Fitting a nanobody to a Methanosphaera STAS domain

A surface that mixes oily side chains with polar groups sets a binder two tasks: cover the oily parts snugly, and replace the hydrogen bonds that buried polar groups would otherwise make with water. The helices and loops of this site, on a STAS domain-containing protein from Methanosphaera, present that mixture.

Target sequence: MVKELEVVNIIPRILSIGEIAKELFKEINKISDNEIILNFKGVEYMCVSFAQEYGHQKKLSKKKITETNISKENENLLNLSKNLYIY

Starting nanobody: QVQLQESGGGSVQPGGSLTLSCAASGYTSDYIIIGWFRQAPGKENEGVAAINIDSGKPTYADSVKGRFTISRDNAKDTVYLRMNSLKPEDTAIYYCASIRISRVTDAATFYWGQGTQVTVSS

The two are predicted to dock like this:
């Protein structure tokens, strides 16, 4: 089954630190659904520290996670952080 | 104002080698990362390798470790991606990107090149 979550209902609109990504995944892990759609509508911008922890947490998750309504710049940052650690 | 020009793409047989070049300039007080990304048909853009301009520290995606080497020629403001042991799954448009990371806000700004095609096929 698929569950959609609006990110800004769970965490702040400015995604500034990795702890915010940890909190997001803590909430995702409470959900029984195996497929999660994360809706990034309303997110203002995303920092590298958040994106790197997000990528780490996503790799650890057993769930299928899909992102929607993400800006091109934030998508580029997530794609960079998915495979690479740049600090 | 940042200008990026890729070169070195082409066609090669499996097991072959290619070296991509990215001419890039512009140092600032921010962190500057030069990275290579690739996009295969029907797939998402993915990071392949990146190098921190100040430290020279490279990083690689797991799928290319041991086969690809990123390096920098400080005298020419050029970053190279040496690709060895190429496989059909490496076929993609390869993009160079300059990534400026603010020391104050940790925000990243991407500047992209035009892309160069790499094709690995029999």
């Amino acid at each position: 089954m698929v569950k959609e979550l609006e990110v800004v209902n769970i965490i702040p609109r400015i995604l500034s630190i990795g702890e915010i990504a940890k909190e997001l995944f803590k909430e995702i892990n409470k959900i029984s659904d195996n497929e999660i759609i994360l809706n990034f509508k309303g997110v203002e911008y995303m920092c590298v520290s958040f994106a790197q922890e997000y990528g780490h947490q996503k790799k650890l998750s057993k769930k299928k996670i899909t992102e929607t309504n993400i800006s091109k710049e934030n998508e580029n940052l997530l794609n960079l952080s998915k495979n690479l650690y740049i600090y | 104002q940042v200008q990026l020009q890729e070169s070195g793409g082409g066609s090669v047989q499996p097991g072959g080698s290619l070296t991509l070049s990215c001419a890039a300039s512009g140092y600032t007080s921010d962190y500057i990362i030069i990275g290579w990304f690739r996009q295969a048909p029907g797939k998402e853009n993915e990071g392949v390798a990146a190098i921190n301009i100040d430290s020279g520290k490279p990083t690689y995606a797991d799928s290319v470790k041991g086969r690809f080497t990123i390096s920098r020629d400080n005298a020419k403001d050029t970053v190279y991606l040496r690709m060895n042991s190429l496989k059909p799954e490496d076929t993609a448009i390869y993009y160079c990107a300059s990534i400026r990371i603010s020391r104050v806000t940790d925000a990243a700004t991407f500047y992209w090149g035009q892309g160069t095609q790499v094709t690995v096929s029999s």

All structures and binding outcomes here are computed predictions, and none comes from an assay. Residues are numbered sequentially along each chain, not by an antibody scheme. Each candidate makes swaps in the baseline, the best nanobody so far, within its binding loops, CDR1 to CDR3. The starting design has no reliable placement on the target.

Problem: What does Thr59Tyr + Thr105Ala + Ala107Met + Phe110Tyr do to the starting design?

Solution: It gives a poorer predicted binder. Neither version settles convincingly on the target, so contacts cannot explain the decline. The baseline stays.

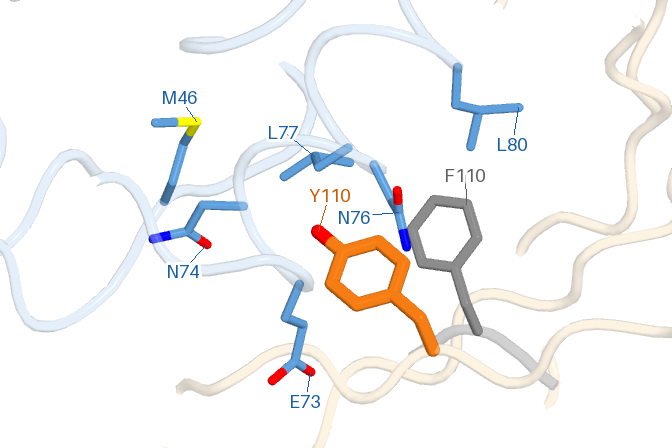
Phe110Tyr, with the old side chain gray and the new one orange, near target Asn76, Leu77 and Leu80 in blue. Here and below, any dashes link polar atoms that lie close in one sampled model; the text follows the consensus of the predictions, so the two can differ.

Problem: How does Ile33Thr + Ala50Gly + Ile101Leu + Phe110Leu fare?

Solution: This candidate is also a poorer predicted binder and is dropped. It trims side chains across all three loops, but its placement remains too uncertain to suggest a cause.

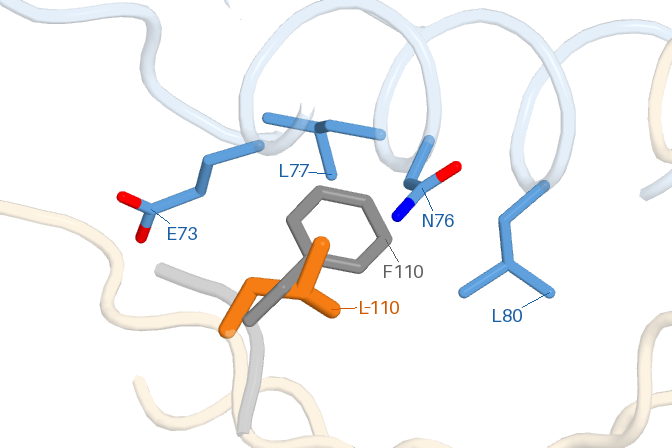
Phe110Leu near target Asn76, Leu77 and Leu80, with the old binder laid onto the new pose.

Problem: What happens with Ala107Arg alone?

Solution: The nanobody becomes a far better predicted binder. It now takes a definite position, with Arg107 in CDR3 resting against target Tyr45. Arginine's long chain and flat, charged tip suit an aromatic ring, and probably provide an anchor beyond alanine's reach. This is the new baseline.

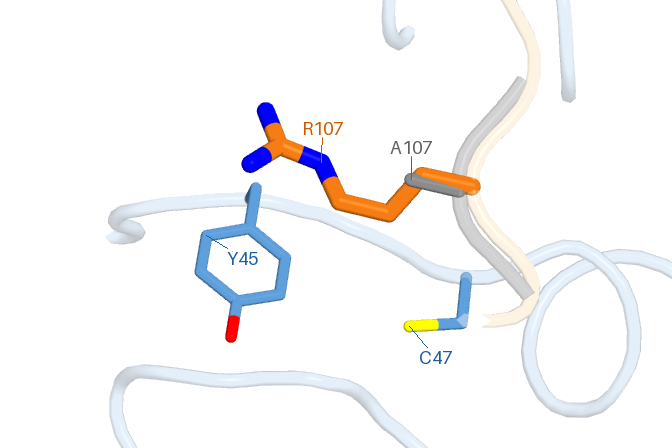
Ala107Arg beside target Tyr45 and Cys47.

Problem: What follows from Thr105Arg + Arg107Tyr + Phe110Pro, all in CDR3?

Solution: A far poorer predicted binder results, and the baseline stands. Previously, Thr105 grazes target Cys47, Arg107 meets target Tyr45, and Phe110 lies against helical target residues Asn76, Leu77 and Leu80. Afterward, no placement is reliable. Lost packing or proline's constrained backbone could be responsible.

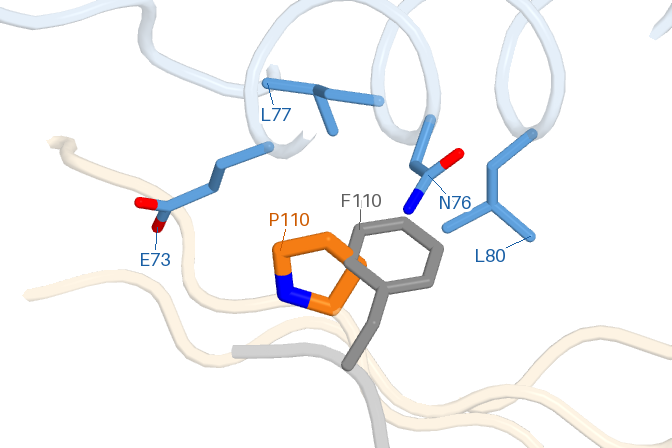
Phe110Pro beside target Glu73, Asn76, Leu77 and Leu80.

Problem: How does Tyr31Arg + Ser55Asn + Pro58Leu + Arg103Tyr compare with the baseline?

Solution: It is a better predicted binder, and all four swaps carry forward. In CDR1, Tyr31 has no lasting partner, whereas Arg31 leans on target Tyr87. The other positions make no consistent contact before or after. Pairing arginine with tyrosine may outweigh the loss of a salt bridge between binder Glu44 and target Lys82, though no swap is isolated.

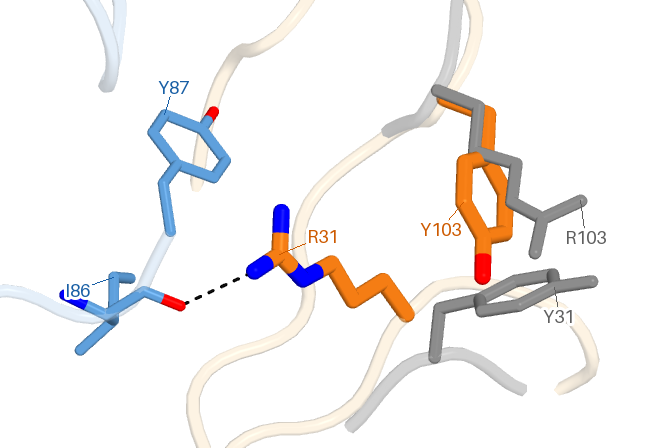
Tyr31Arg + Arg103Tyr, shown with target Ile86 and Tyr87.

Problem: What is the effect of Thr28Ser + Asn52Asp + Arg100Gln, one swap in each loop?

Solution: The candidate is a better predicted binder and becomes the baseline. None of these residues, old or new, steadily touches the target, so their contacts leave the gain unexplained.

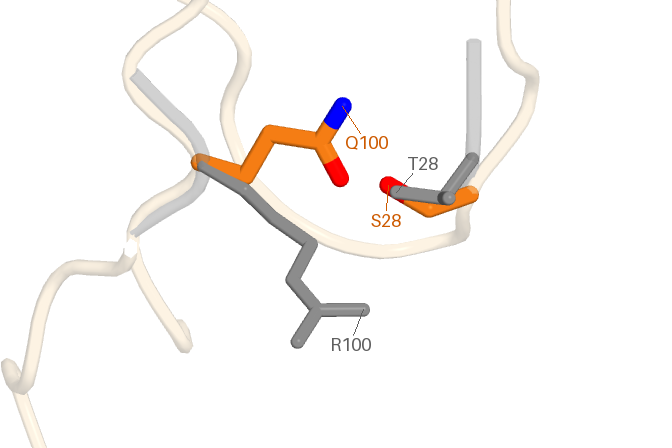
Thr28Ser + Arg100Gln, with no target residue near enough to draw.

Problem: Where does Arg31Trp + Ala50Phe + Ala108Leu + Phe110Asn lead?

Solution: It leads to a far poorer predicted binder, which is discarded. In the baseline, Arg31 now hydrogen-bonds to the backbone of target Ile86, Ala50 brushes target Leu84, and Ala108 skims target Val48, Glu73 and Leu77. The candidate has no dependable placement. Enlarging both alanines may crowd the interface, while polar Asn110 offers the target's leucines little.

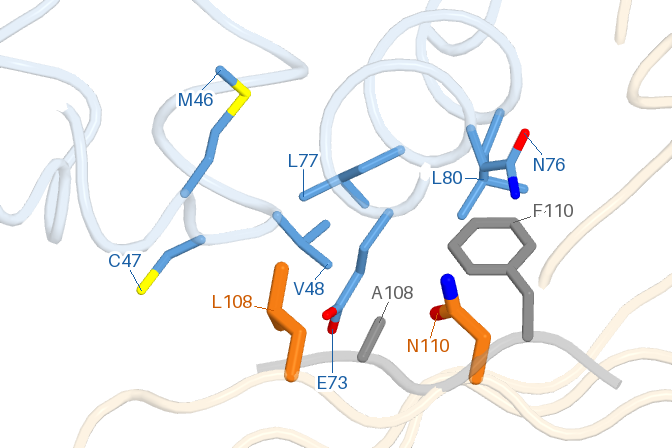
Ala108Leu + Phe110Asn near target Val48, Glu73, Leu77 and Leu80.

Problem: What about Arg31Glu + Asp106Gln + Ala108Gly?

Solution: Predicted binding is far poorer, so the baseline holds. Its Asp106, in CDR3, nestles against target Cys47 and Val48 and makes a backbone-to-backbone hydrogen bond with the latter. It also hydrogen-bonds to the backbone of target Val48 and Ser49 and the side chains of target Ser49 and Tyr87. Longer, neutral glutamine probably fits this network badly, although any of the swaps could explain why the candidate lacks a clear position.

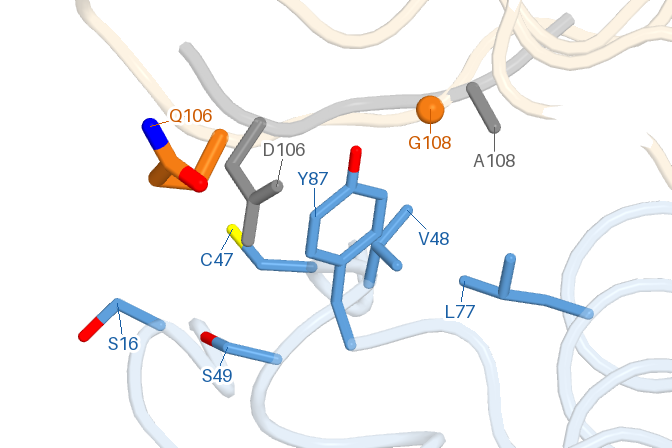
Asp106Gln + Ala108Gly near target Cys47, Val48, Ser49 and Tyr87.

Problem: How does the nanobody respond to Thr59Leu + Asp106Leu + Phe110Thr?

Solution: It becomes a far poorer predicted binder with no settled placement, and nothing is kept. In CDR2, Thr59 ordinarily contacts target Leu84 and hydrogen-bonds to the backbone of target Tyr85. Leucine side chains cannot form hydrogen bonds at binder positions 59 or 106, and Thr110 offers less packing surface than phenylalanine. All three may contribute.

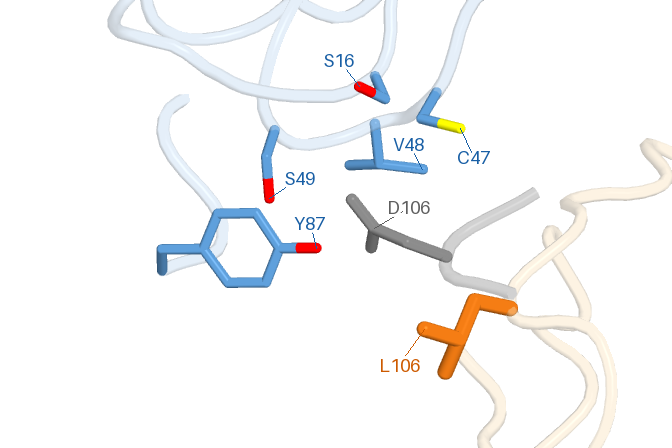
Asp106Leu near target Val48, Ser49 and Tyr87, with the candidate laid onto the baseline's pose.

Problem: What comes of Arg31Lys + Asn55Gly + Arg107Ala?

Solution: The result is a far poorer predicted binder, also set aside. Lys31 merely brushes target Tyr87, lacking arginine's bond to target Ile86. Ala107 gives up target Tyr45 for a glancing contact with target Cys47. The earlier single swap suggests that losing Arg107 matters, though the others may add to the cost.

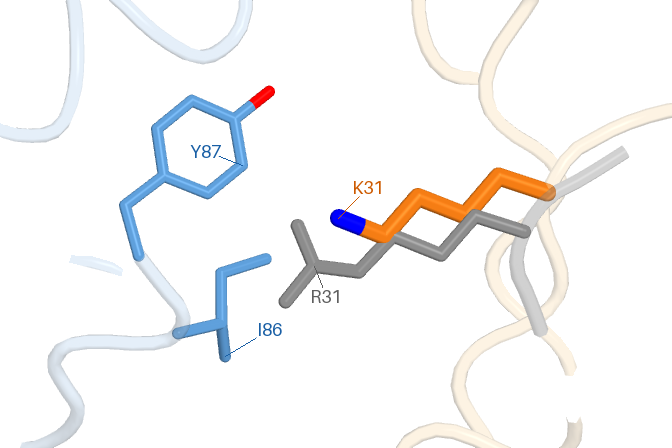
Arg31Lys beside target Ile86 and Tyr87.

Problem: How does Ile99Trp + Asp106Tyr + Phe110Arg turn out?

Solution: This far poorer predicted binder leaves the baseline unchanged. Binder Ile99 and Phe110 normally share target Leu80, but the candidate cannot be placed with confidence. Bulky rings at binder positions 99 and 106 may not fit, and Arg110 would bring charge to an oily patch.

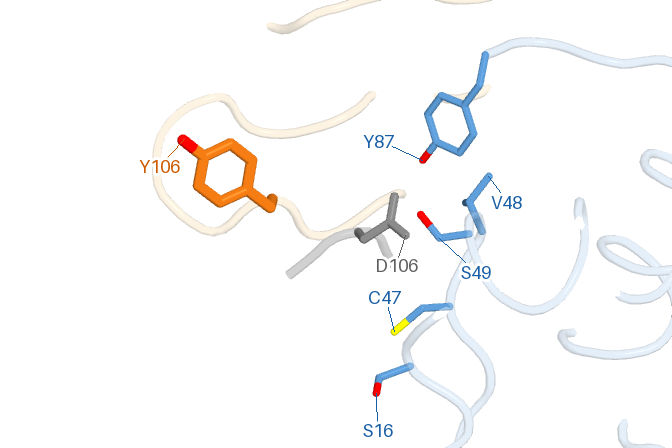
Asp106Tyr near target Cys47, Val48 and Ser49, with the candidate overlaid on the baseline's pose.

Problem: What does Phe110Val do by itself?

Solution: It makes a far poorer predicted binder and is not adopted. Valine still reaches target Leu80 but loses target Asn76 and Leu77, suggesting it is too small to span the patch. Elsewhere, binder Ile33 gains packing against target Tyr87, as do binder Ala50 and Thr59 against target Ile86. However, binder Arg31, Glu46 and Thr59 lose hydrogen bonds, so the interface appears to shift.

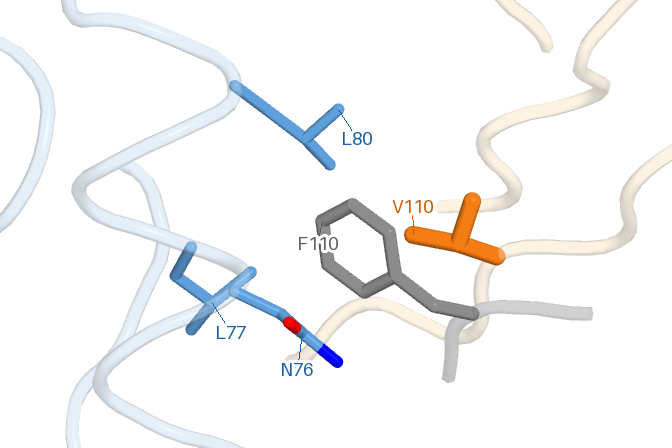
Phe110Val beside target Asn76, Leu77 and Leu80.

Problem: And what does Phe110Gln do?

Solution: Again the predicted binder is far poorer, so phenylalanine stays. Glutamine trades the ring's contacts for packing against target Glu73 and a hydrogen bond to its backbone. Binder Thr59 loses its bond to target Tyr85, and binder Asp106 its packing against target Val48. The new polar contact apparently cannot repay uncovering the leucines.

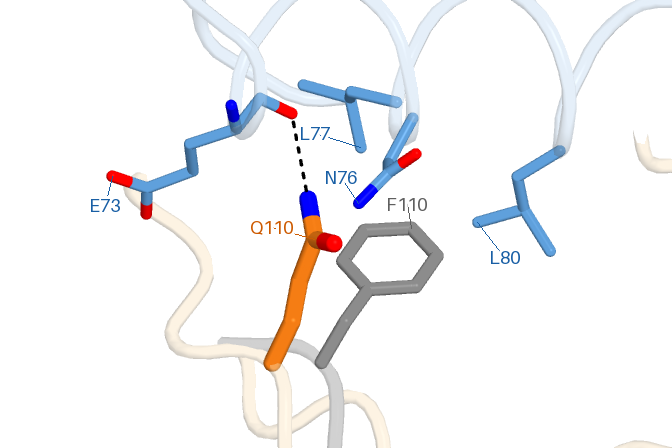
Phe110Gln beside target Glu73, Asn76, Leu77 and Leu80.

Problem: How does Phe110Trp compare?

Solution: Tryptophan yields a far poorer predicted binder and is dropped. No trustworthy placement remains. Its larger double ring may not fit against the target helix, which suggests that being aromatic is not enough.

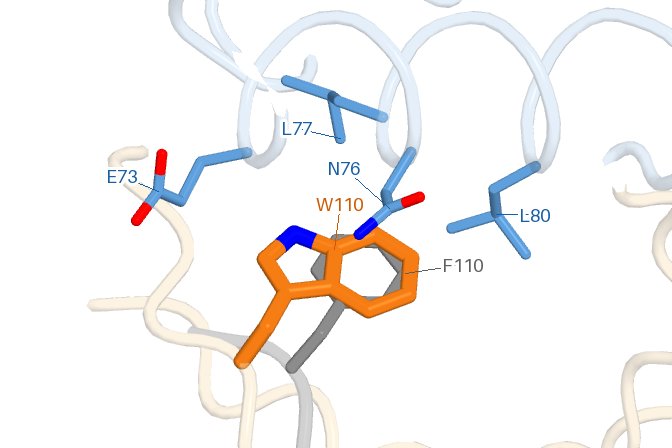
Phe110Trp near target Glu73, Asn76, Leu77 and Leu80.

Problem: What results from Thr105Ser + Ala108Arg + Phe110Met?

Solution: The candidate is a far poorer predicted binder, and the baseline remains. The light contacts of Thr105 and Ala108 and the packing of Phe110 give way to an uncertain placement. Arginine may need more room than alanine leaves, and flexible methionine may imitate a flat ring poorly.

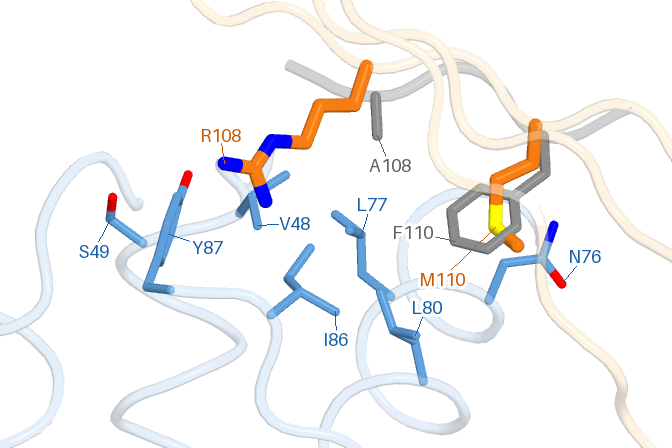
Ala108Arg + Phe110Met near target Val48, Leu77 and Leu80, with the candidate laid onto the baseline's pose.

Problem: What happens with Arg31Glu + Ile33Leu + Asp106Leu?

Solution: These swaps produce a far poorer predicted binder and are not kept. Beforehand, Arg31 bonds to target Ile86 and Ile33 grazes it; afterward, the nanobody has no clear position. Glutamate cannot donate hydrogen bonds as arginine does, and leucine cannot accept them as Asp106 does, so either loss could matter.

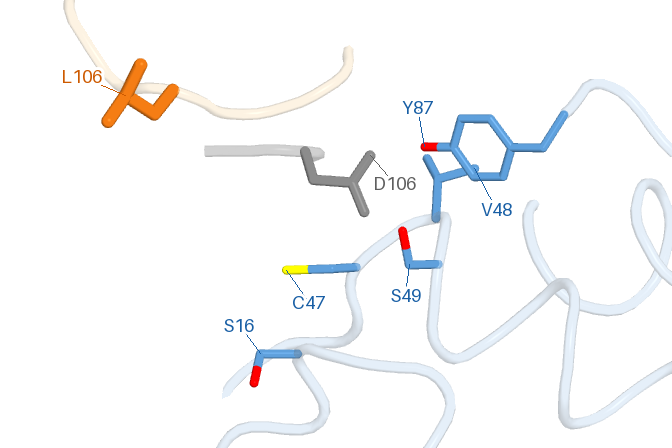
Asp106Leu near target Cys47, Val48 and Ser49, with the candidate overlaid on the baseline's pose.

The best design overall carries Thr28Ser + Tyr31Arg + Asn52Asp + Ser55Asn + Pro58Leu + Arg100Gln + Arg103Tyr + Ala107Arg. It is a far better predicted binder than the start, with a confidently modelled interface.

Final nanobody: QVQLQESGGGSVQPGGSLTLSCAASGYSSDRIIIGWFRQAPGKENEGVAAIDIDNGKLTYADSVKGRFTISRDNAKDTVYLRMNSLKPEDTAIYYCASIQISYVTDRATFYWGQGTQVTVSS

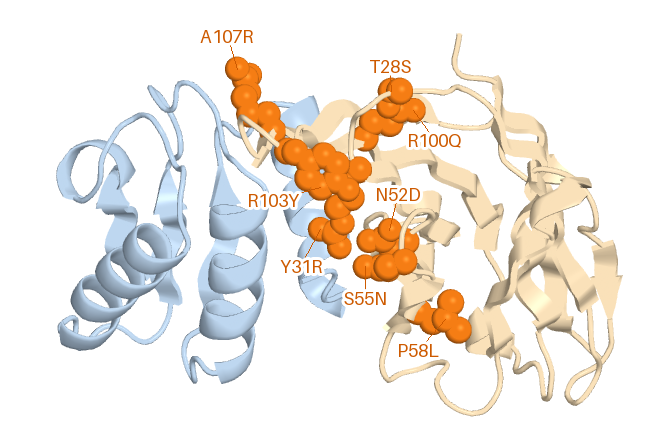
The whole final complex, with the target pale blue, the binder pale orange and side chains that differ from the start as orange spheres.

The predictions favor a binder with arginine at 107 against target Tyr45 and phenylalanine at 110 across target Asn76, Leu77 and Leu80. Single swaps support both choices. Grouped swaps suggest, less firmly, keeping aspartate at 106 for the hydrogen bonds around target Val48 and Ser49, arginine at 31 and threonine at 59 for the target's backbone at Ile86 and Tyr85, and a small alanine at 108.

In the modelled interface, oily binder residues Phe37 and Ile99 also cover target Leu80, while binder Ile101 meets target Val48 and binder Trp112 meets target Asn76. The nanobody's framework residues Glu46, Gly47 and Ala61 engage target Asn83, and its Lys57 bonds to the backbone of target Tyr87. The predictions favor preserving these contacts, and disfavor shortening Arg107, replacing Asp106, or putting a smaller, polar or bulkier side chain in place of Phe110.